# Fitting a minibinder to an HNH endonuclease

How can a small helical protein cover a greasy surface that is ringed with charge? This site, on an HNH endonuclease family protein from Cyanophyceae, sets leucines, tryptophans and other nonpolar residues beside lysines, arginines and carboxylates. A binder has to bury the former without stranding the latter.

Target sequence: MGEVKKETNSNNTLFNLKKVLRNYQGEKSWPSDDEFREGLIKKDIYSKNAKTNDRVKLILETIERRMTKEMVNTKDLTIEHIMPQNLTAEWQDMLGDNHEQIHKTWLHTLGNLTLTADNSGLSNKPFSDKVILFKDSNVSLNKYFSDKNVWNKEEIEKRANYLADLAIEIWSR

Starting binder, 67 residues in three helices: GDDDDDDDDDDRLERLLDILFDLVQDSLESGDGDDEVAEIGRAFVIVMFSPMDKEFFIEFARAFLRD

Predicted complex (target, then binder):
């Protein structure tokens, strides 16, 4: 029995999900792939809430598993902001004259997030210092940064699109 | 208090996300087939990332969680 009345049981929950989706007709009832990609690129997904961060971590872990056959134990990893939550003067110089707007817009978006075992050691260090640590990481998400010299709006958008391509591939039918 | 009405809607959205999160984790741990994992995971990430306004997902959560 599909249990619209019950909020637990994975098969009943999945059937209820599909049933509700059918009642919402048209492309505006459920986001299109283009709307999904836009959200993957632009939405603020990180917050102070631990549950929200567990959700973000699951997303990043799933992308990590897609990127490599090597399984990394992600239990002890934490979310790292590449462009940090608190900008130093060096970060401001790299981001340029529009650094305040770039920081506000992109700080908590997927393209600016990764997983690391060494979050407290990274903090708001310059990007060049972060890259050194990322090169030595066995987390495939961090290998992305190996050939990067700067981390600015353009680079965050490039990474967001790269991760969105993977996410759409992973979570499509 | 009188301020609690918004909390009920936020609670429904949070419950939807919690349920979807648990379903994705259970599917990954059990080794479910790729189609099942993809479908559950897609719903989860769409709710997480959708640019649609919060009220859409609150209505969805009400319909989904209702008896």
């Amino acid at each position: 029995m599909g249990e619209v009345k019950k909020e637990t049981n994975s098969n009943n929950t999945l059937f209820n999900l599909k049933k509700v989706l059918r009642n919402y007709q048209g492309e505006k009832s459920w986001p299109s792939d283009d709307e999904f990609r836009e959200g993957l690129i632009k939405k603020d997904i990180y917050s102070k809430n631990a549950k929200t961060n567990d959700r973000v971590k699951l997303i990043l872990e799933t992308i990590e598993r897609r990127m490599t056959k090597e399984m990394v134990n992600t239990k002890d990893l934490t979310i790292e902001h590449i462009m940090p939550q608190n900008l130093t003067a060096e970060w401001q110089d790299m981001l340029g004259d529009n650094h305040e707007q770039i920081h506000k817009t992109w700080l908590h978006t997927l393209g600016n997030l990764t997983l690391t075992a060494d979050n407290s050691g990274l903090s708001n260090k310059p990007f060049s210092d972060k890259v050194i640590l990322f090169k030595d990481s066995n987390v495939s998400l961090n290998k992305y940064f190996s050939d990067k010299n700067v981390w600015n709006k353009e680079e965050i958008e490039k990474r967001a699109n790269y991760l969105a391509d993977l996410a759409i591939e992973i979570w499509s039918r | 208090g009188d301020d609690d009405d918004d909390d009920d809607d936020d609670d429904r959205l949070e419950r939807l996300l919690d349920i979807l999160f648990d379903l994705v984790q259970d599917s990954l741990e059990s080794g479910d087939g790729d189609d099942e994992v993809a479908e559950i995971g897609r719903a989860f990430v769409i709710v997480m990332f959708s640019p649609m306004d919060k009220e859409f997902f609150i209505e969805f959560a009400r319909a989904f969680l209702r008896d």

All structures and changes in binding described here are predictions, not measurements. Each step makes a mutation in the incumbent, the best binder so far, and is judged against it.

## R15K

What happens when one positive residue replaces another in helix 1? R15K is predicted to be neutral. Neither arginine nor lysine keeps hold of the target from here, so the swap has little to alter.

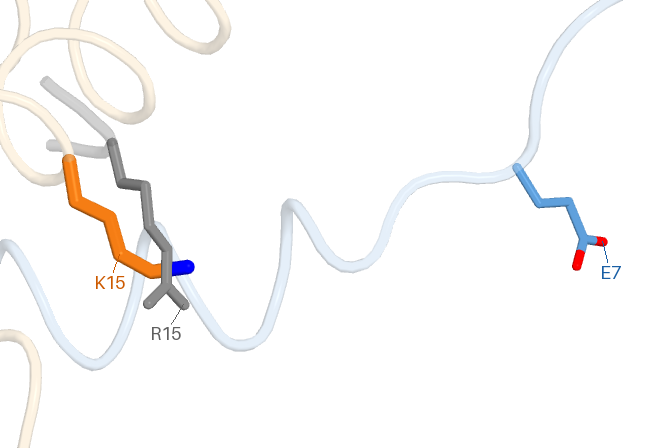
R15K near target E7, with the old side chain gray, the new one orange and target residues blue. Only one of the repeated predictions is pictured each time, with dashes for its possible hydrogen bonds; the text goes by what most predictions agree on, which may be fewer bonds.

## D18Q

Does binder position 18 need its negative charge? D18Q comes out level in the prediction. Aspartate forms salt bridges with target K51 and R55, while glutamine offers a hydrogen bond to R55. Binder R42 also gains hydrogen bonds to the backbone of target S172 and R173, which may offset the loss.

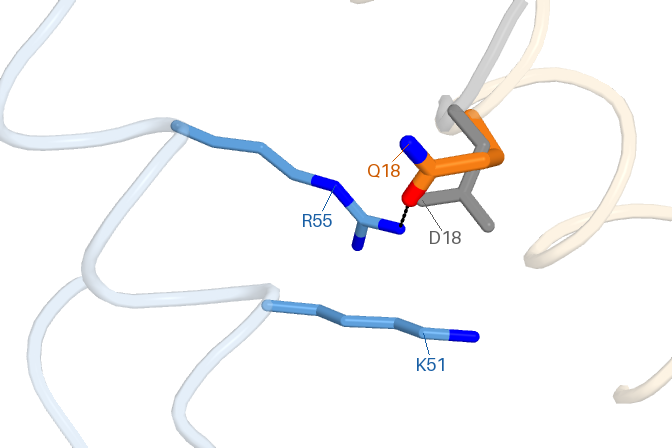
D18Q with target K51 and R55.

## M52F

How does an aromatic ring fare in the loop after helix 2? With M52F, the modelled interaction is about as strong as before. Phenylalanine keeps methionine's contact with target P31 and reaches E35, but an acidic side chain is probably an unrewarding partner for it.

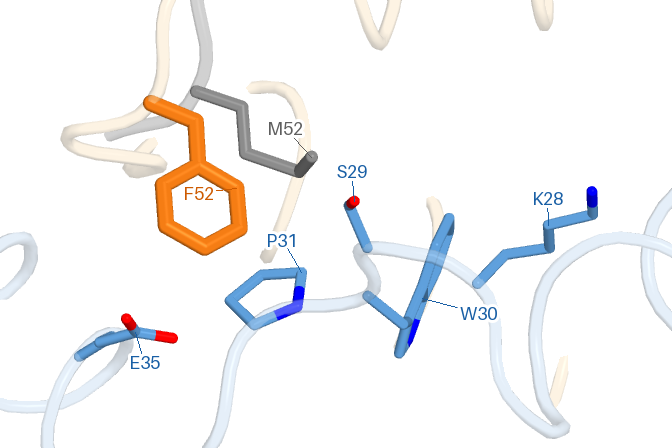
M52F with target P31 and E35.

## F44Y

What does a hydroxyl do on this helix 2 ring? F44Y is predicted to be neutral. Tyrosine, like phenylalanine, lies against target R55, L58 and I59, and it adds a hydrogen bond to the R55 backbone. Binder S50 meanwhile loses its backbone hydrogen bond to target K43, so the changes may cancel.

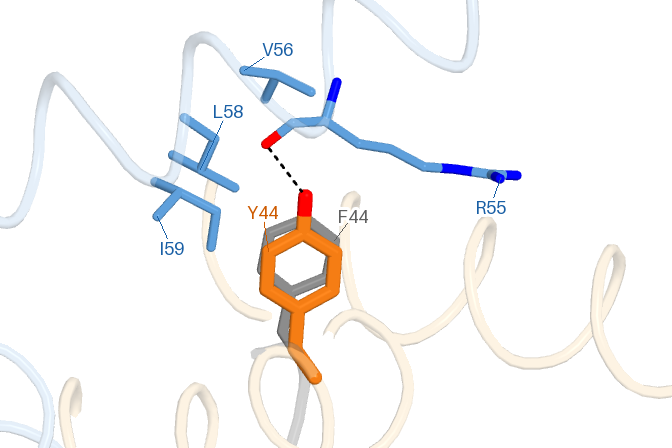
F44Y with target R55, L58 and I59.

## M48R

What follows from a positive charge near the end of helix 2? M48R is less likely to bind, by the model. Methionine rests against target R55 and I59 and makes a backbone hydrogen bond to K43. Arginine gives these up to touch target I45 and hydrogen-bond to its backbone. A cation is plausibly ill suited to a partly greasy spot flanked by positive residues.

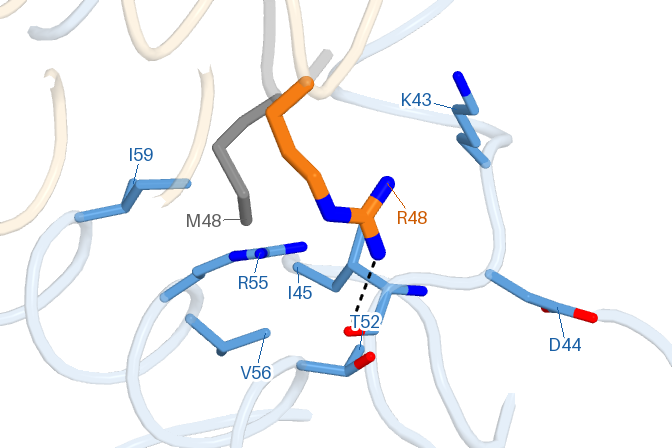
M48R with target K43, I45, R55 and I59.

## F56Y

How does helix 3 respond to a more polar ring? F56Y ties with the incumbent by the score. Phenylalanine nestles against target Y24 and W30, whereas tyrosine leans on K28 and makes a backbone hydrogen bond to Y24. The two arrangements appear to be worth about the same.

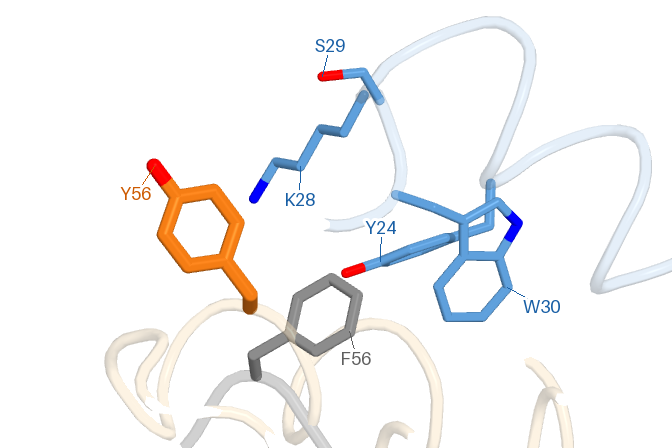
F56Y with target Y24, K28 and W30.

## L28A

What is this helix 1 leucine contributing? L28A comes out even in the prediction. Leucine only grazes target L58, T62 and R65, so alanine, with no lasting contact, probably forfeits little.

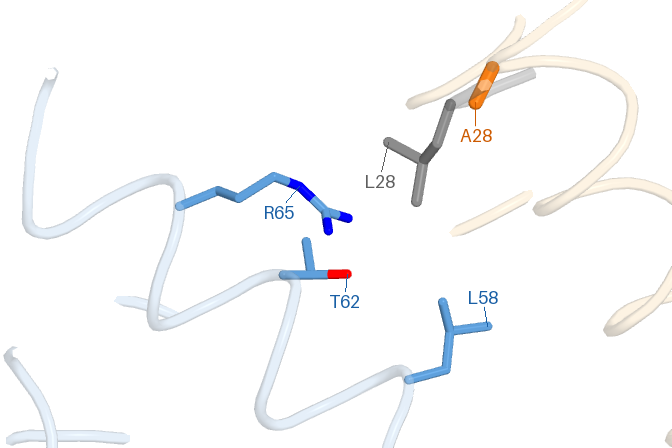
L28A with target L58, T62 and R65.

## R15Q

Does the charge at binder position 15 matter? R15Q is predicted to be neutral. Glutamine stays clear of the target, as arginine and lysine do, suggesting that this position has little part in recognition.

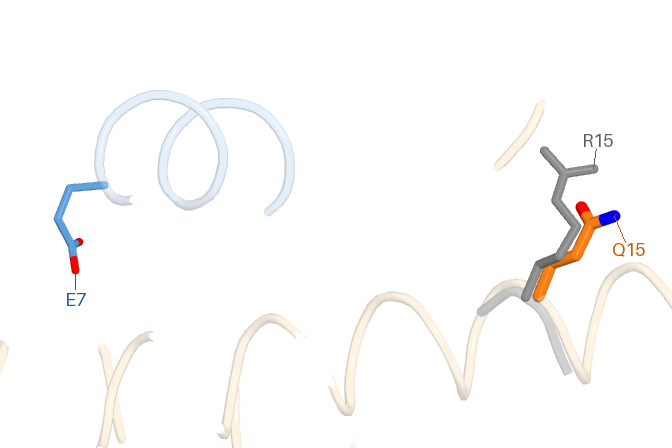
R15Q near target E7.

## A38L

What does extra bulk in helix 2 do near the target's C-terminus? The modelled interaction hardly changes with A38L. Like alanine, leucine merely brushes target I170 and W171. Its added carbons presumably find little to bury themselves against.

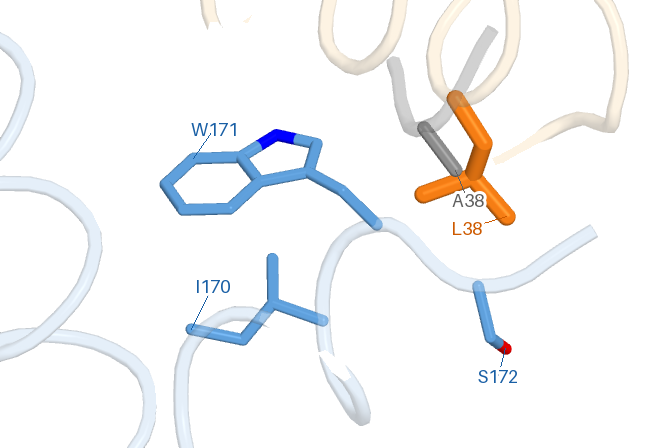
A38L with target I170 and W171.

## L28W

And a much larger residue at binder position 28? L28W is about as likely to bind as the incumbent, by the model. Tryptophan replaces leucine's glancing contacts with a firmer one against target R65. Rings often pair well with arginine, yet neither shrinking nor enlarging this side chain shifts the outcome.

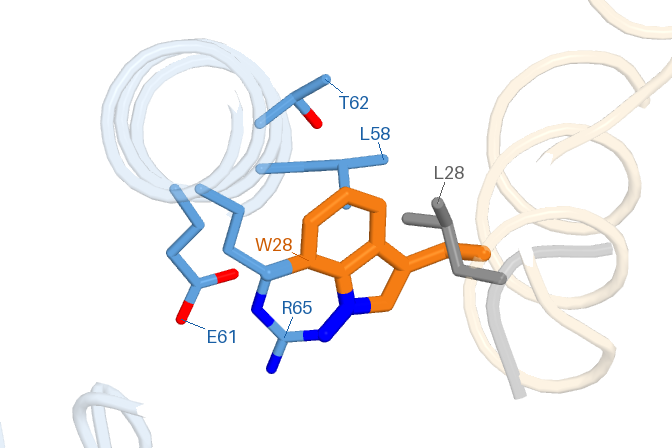
L28W with target L58, T62 and R65.

## M48A

What if binder position 48 is cut back to a methyl group? M48A is predicted to be neutral. The backbone hydrogen bond to target K43 survives, the contacts with R55 and I59 go, and neighboring binder residues rearrange theirs. Methionine's bulk seems dispensable, which points to arginine's charge or shape as its problem.

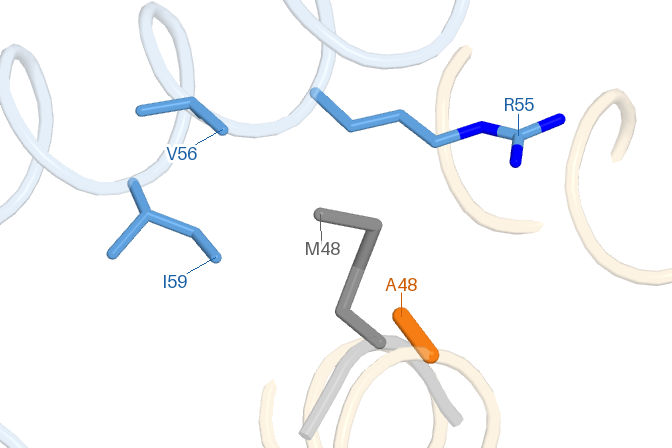
M48A with target R55 and I59.

## S50T

How does an extra methyl group affect the start of the loop? S50T finishes level in the prediction. Serine's backbone hydrogen bond to target K43 gives way to a contact between threonine and target P31, apparently an even trade.

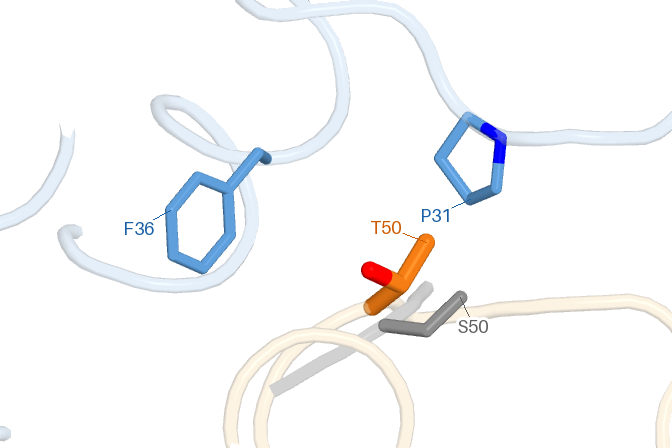
S50T with target P31 and F36.

## M48I

What about a branched, nonpolar residue at binder position 48? M48I comes out ahead in the prediction and becomes the incumbent. Isoleucine keeps methionine's contacts with target R55 and I59 and the backbone hydrogen bond to K43, while binder L28 newly meets target E61. These similar contacts do not explain the gain, though a stiffer side chain may lose less freedom on binding.

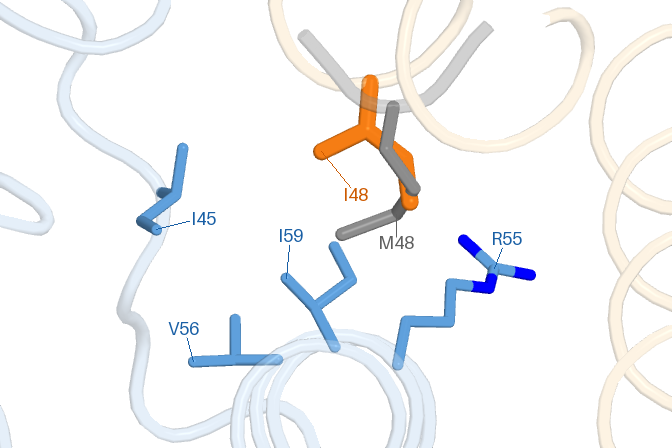
M48I with target R55 and I59.

## E59I

What comes of trading a helix 3 acid for a hydrocarbon? E59I, made with I48 in place, is predicted to be neutral. Glutamate skims target Y24 and K28, whereas isoleucine settles against Y24. Binder F60 loses touch with target W30, perhaps cancelling any benefit.

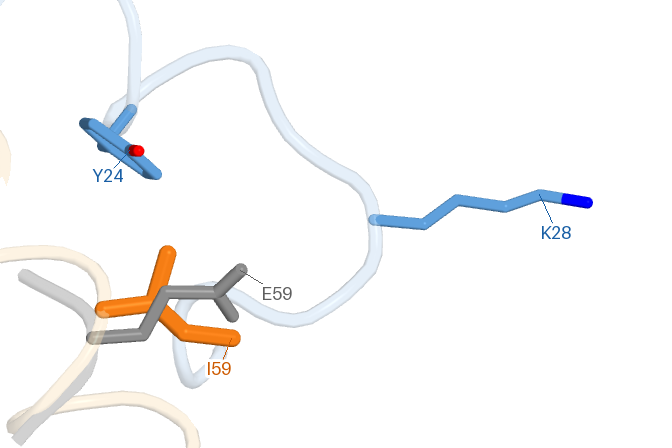
E59I with target Y24 and K28.

## E39D

Does the length of this helix 2 acid matter? E39D leaves the modelled interaction much as it is. Glutamate lies along target K18 and L21, while the shorter aspartate only just reaches L21. Those contacts appear to count for little.

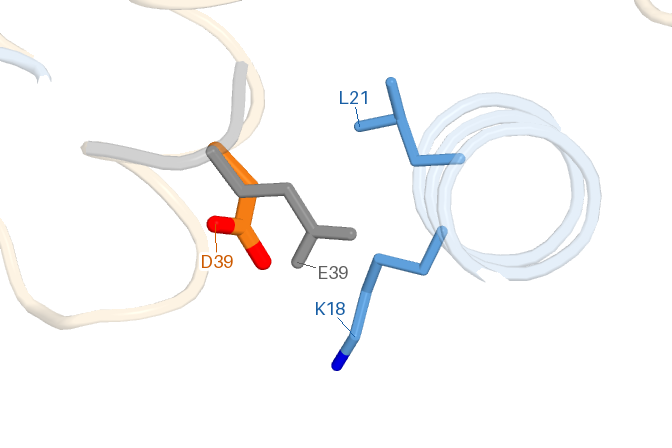
E39D with target K18 and L21.

## I48H

How does a polar ring compare with the incumbent's isoleucine? I48H is inferior by the score. Histidine retains the contact with target R55 and the backbone hydrogen bond to K43 but loses I59. Since alanine also lacks that contact and matches methionine, histidine's polarity or flat shape may be part of the cost.

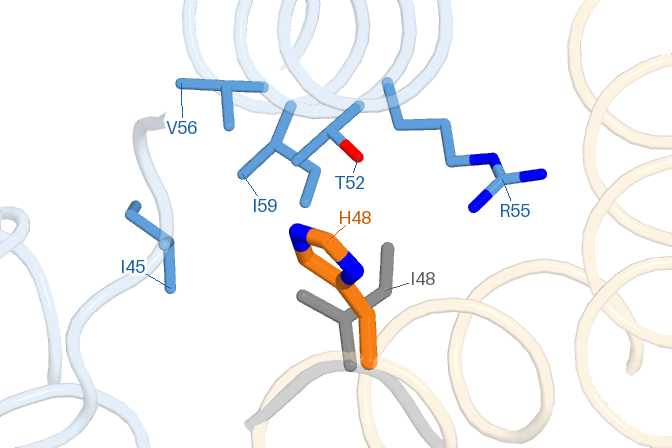
I48H with target R55 and I59.

## F49L

What happens when the last ring of helix 2 becomes aliphatic? With F49L the modelled interaction gets stronger, and the mutation is carried forward. Phenylalanine touches target G39, L40, I45, I59 and L110. Leucine keeps G39 and L40 and exchanges the rest for F36 and K43.

The change spreads: binder R42, A43 and D53 gain contacts with target F36, W30 and S29, respectively. Binder F44 and I48 let go of target I59, and I48 loses its hydrogen bond to K43. The smaller side chain may let the helix settle closer to the target's aromatic patch.

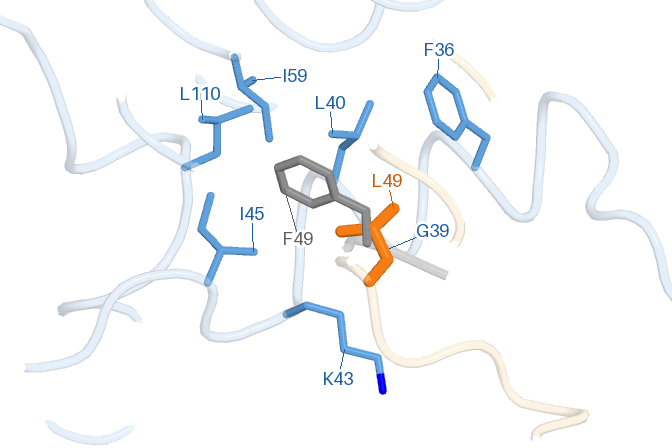
F49L with target F36, G39, L40, K43, I45, I59 and L110.

## M52P

What does proline do in the loop? M52P is predicted to be beneficial and joins I48 and L49 in the incumbent. By now methionine has no persistent target contact, and proline has none either, but binder S50 gains a backbone hydrogen bond to target K43. Proline restricts the backbone, so it may hold the loop in a suitable shape, an effect phenylalanine would not have offered.

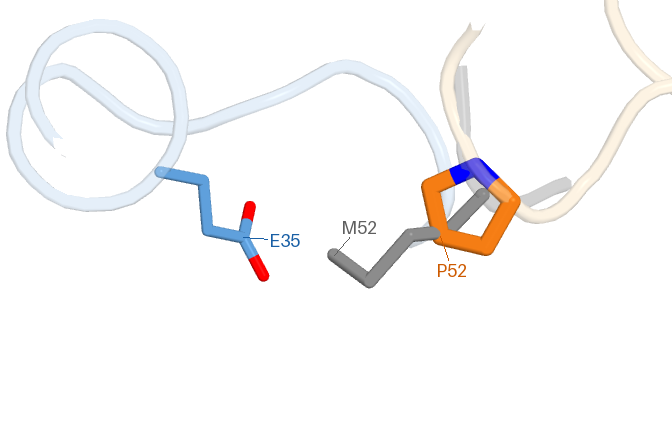
M52P near target E35.

## What this target wants

The best design overall is M48I+F49L+M52P. It comes out far ahead of the start in the prediction, and its interface is modelled with confidence.

Final sequence: GDDDDDDDDDDRLERLLDILFDLVQDSLESGDGDDEVAEIGRAFVIVILSPPDKEFFIEFARAFLRD

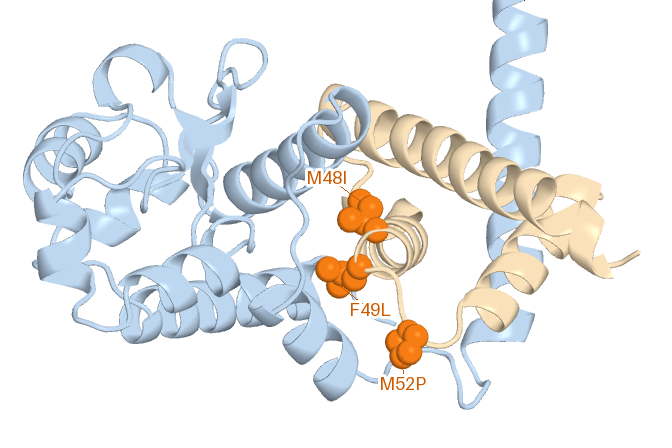
The final complex, with the target pale blue, the binder pale orange and the side chains that differ from the start as orange spheres.

The predictions favor a broad nonpolar face. Binder F21, V24 and F44 cover target L58, binder V45 and I46 meet target F36 and its neighboring tryptophans, and binder F56, F57, F60 and F64 spread over target L17, V20, L21, Y24 and W30. Around them, binder E14 and D18 pair with target R55, and binder R42 with target D33. Most of these positions are never varied, so their importance is inferred from the structure.

The clearest predicted preferences lie where helix 2 meets the loop: branched, nonpolar isoleucine at binder position 48, leucine over phenylalanine at 49, and rigid proline at 52. The predictions argue against arginine or histidine at 48. They tolerate tyrosine at 44 or 56 and glutamine at 18, and show no reward for extra nonpolar bulk at 28, 38 or 59. Fit and backbone shape seem to matter more here than size.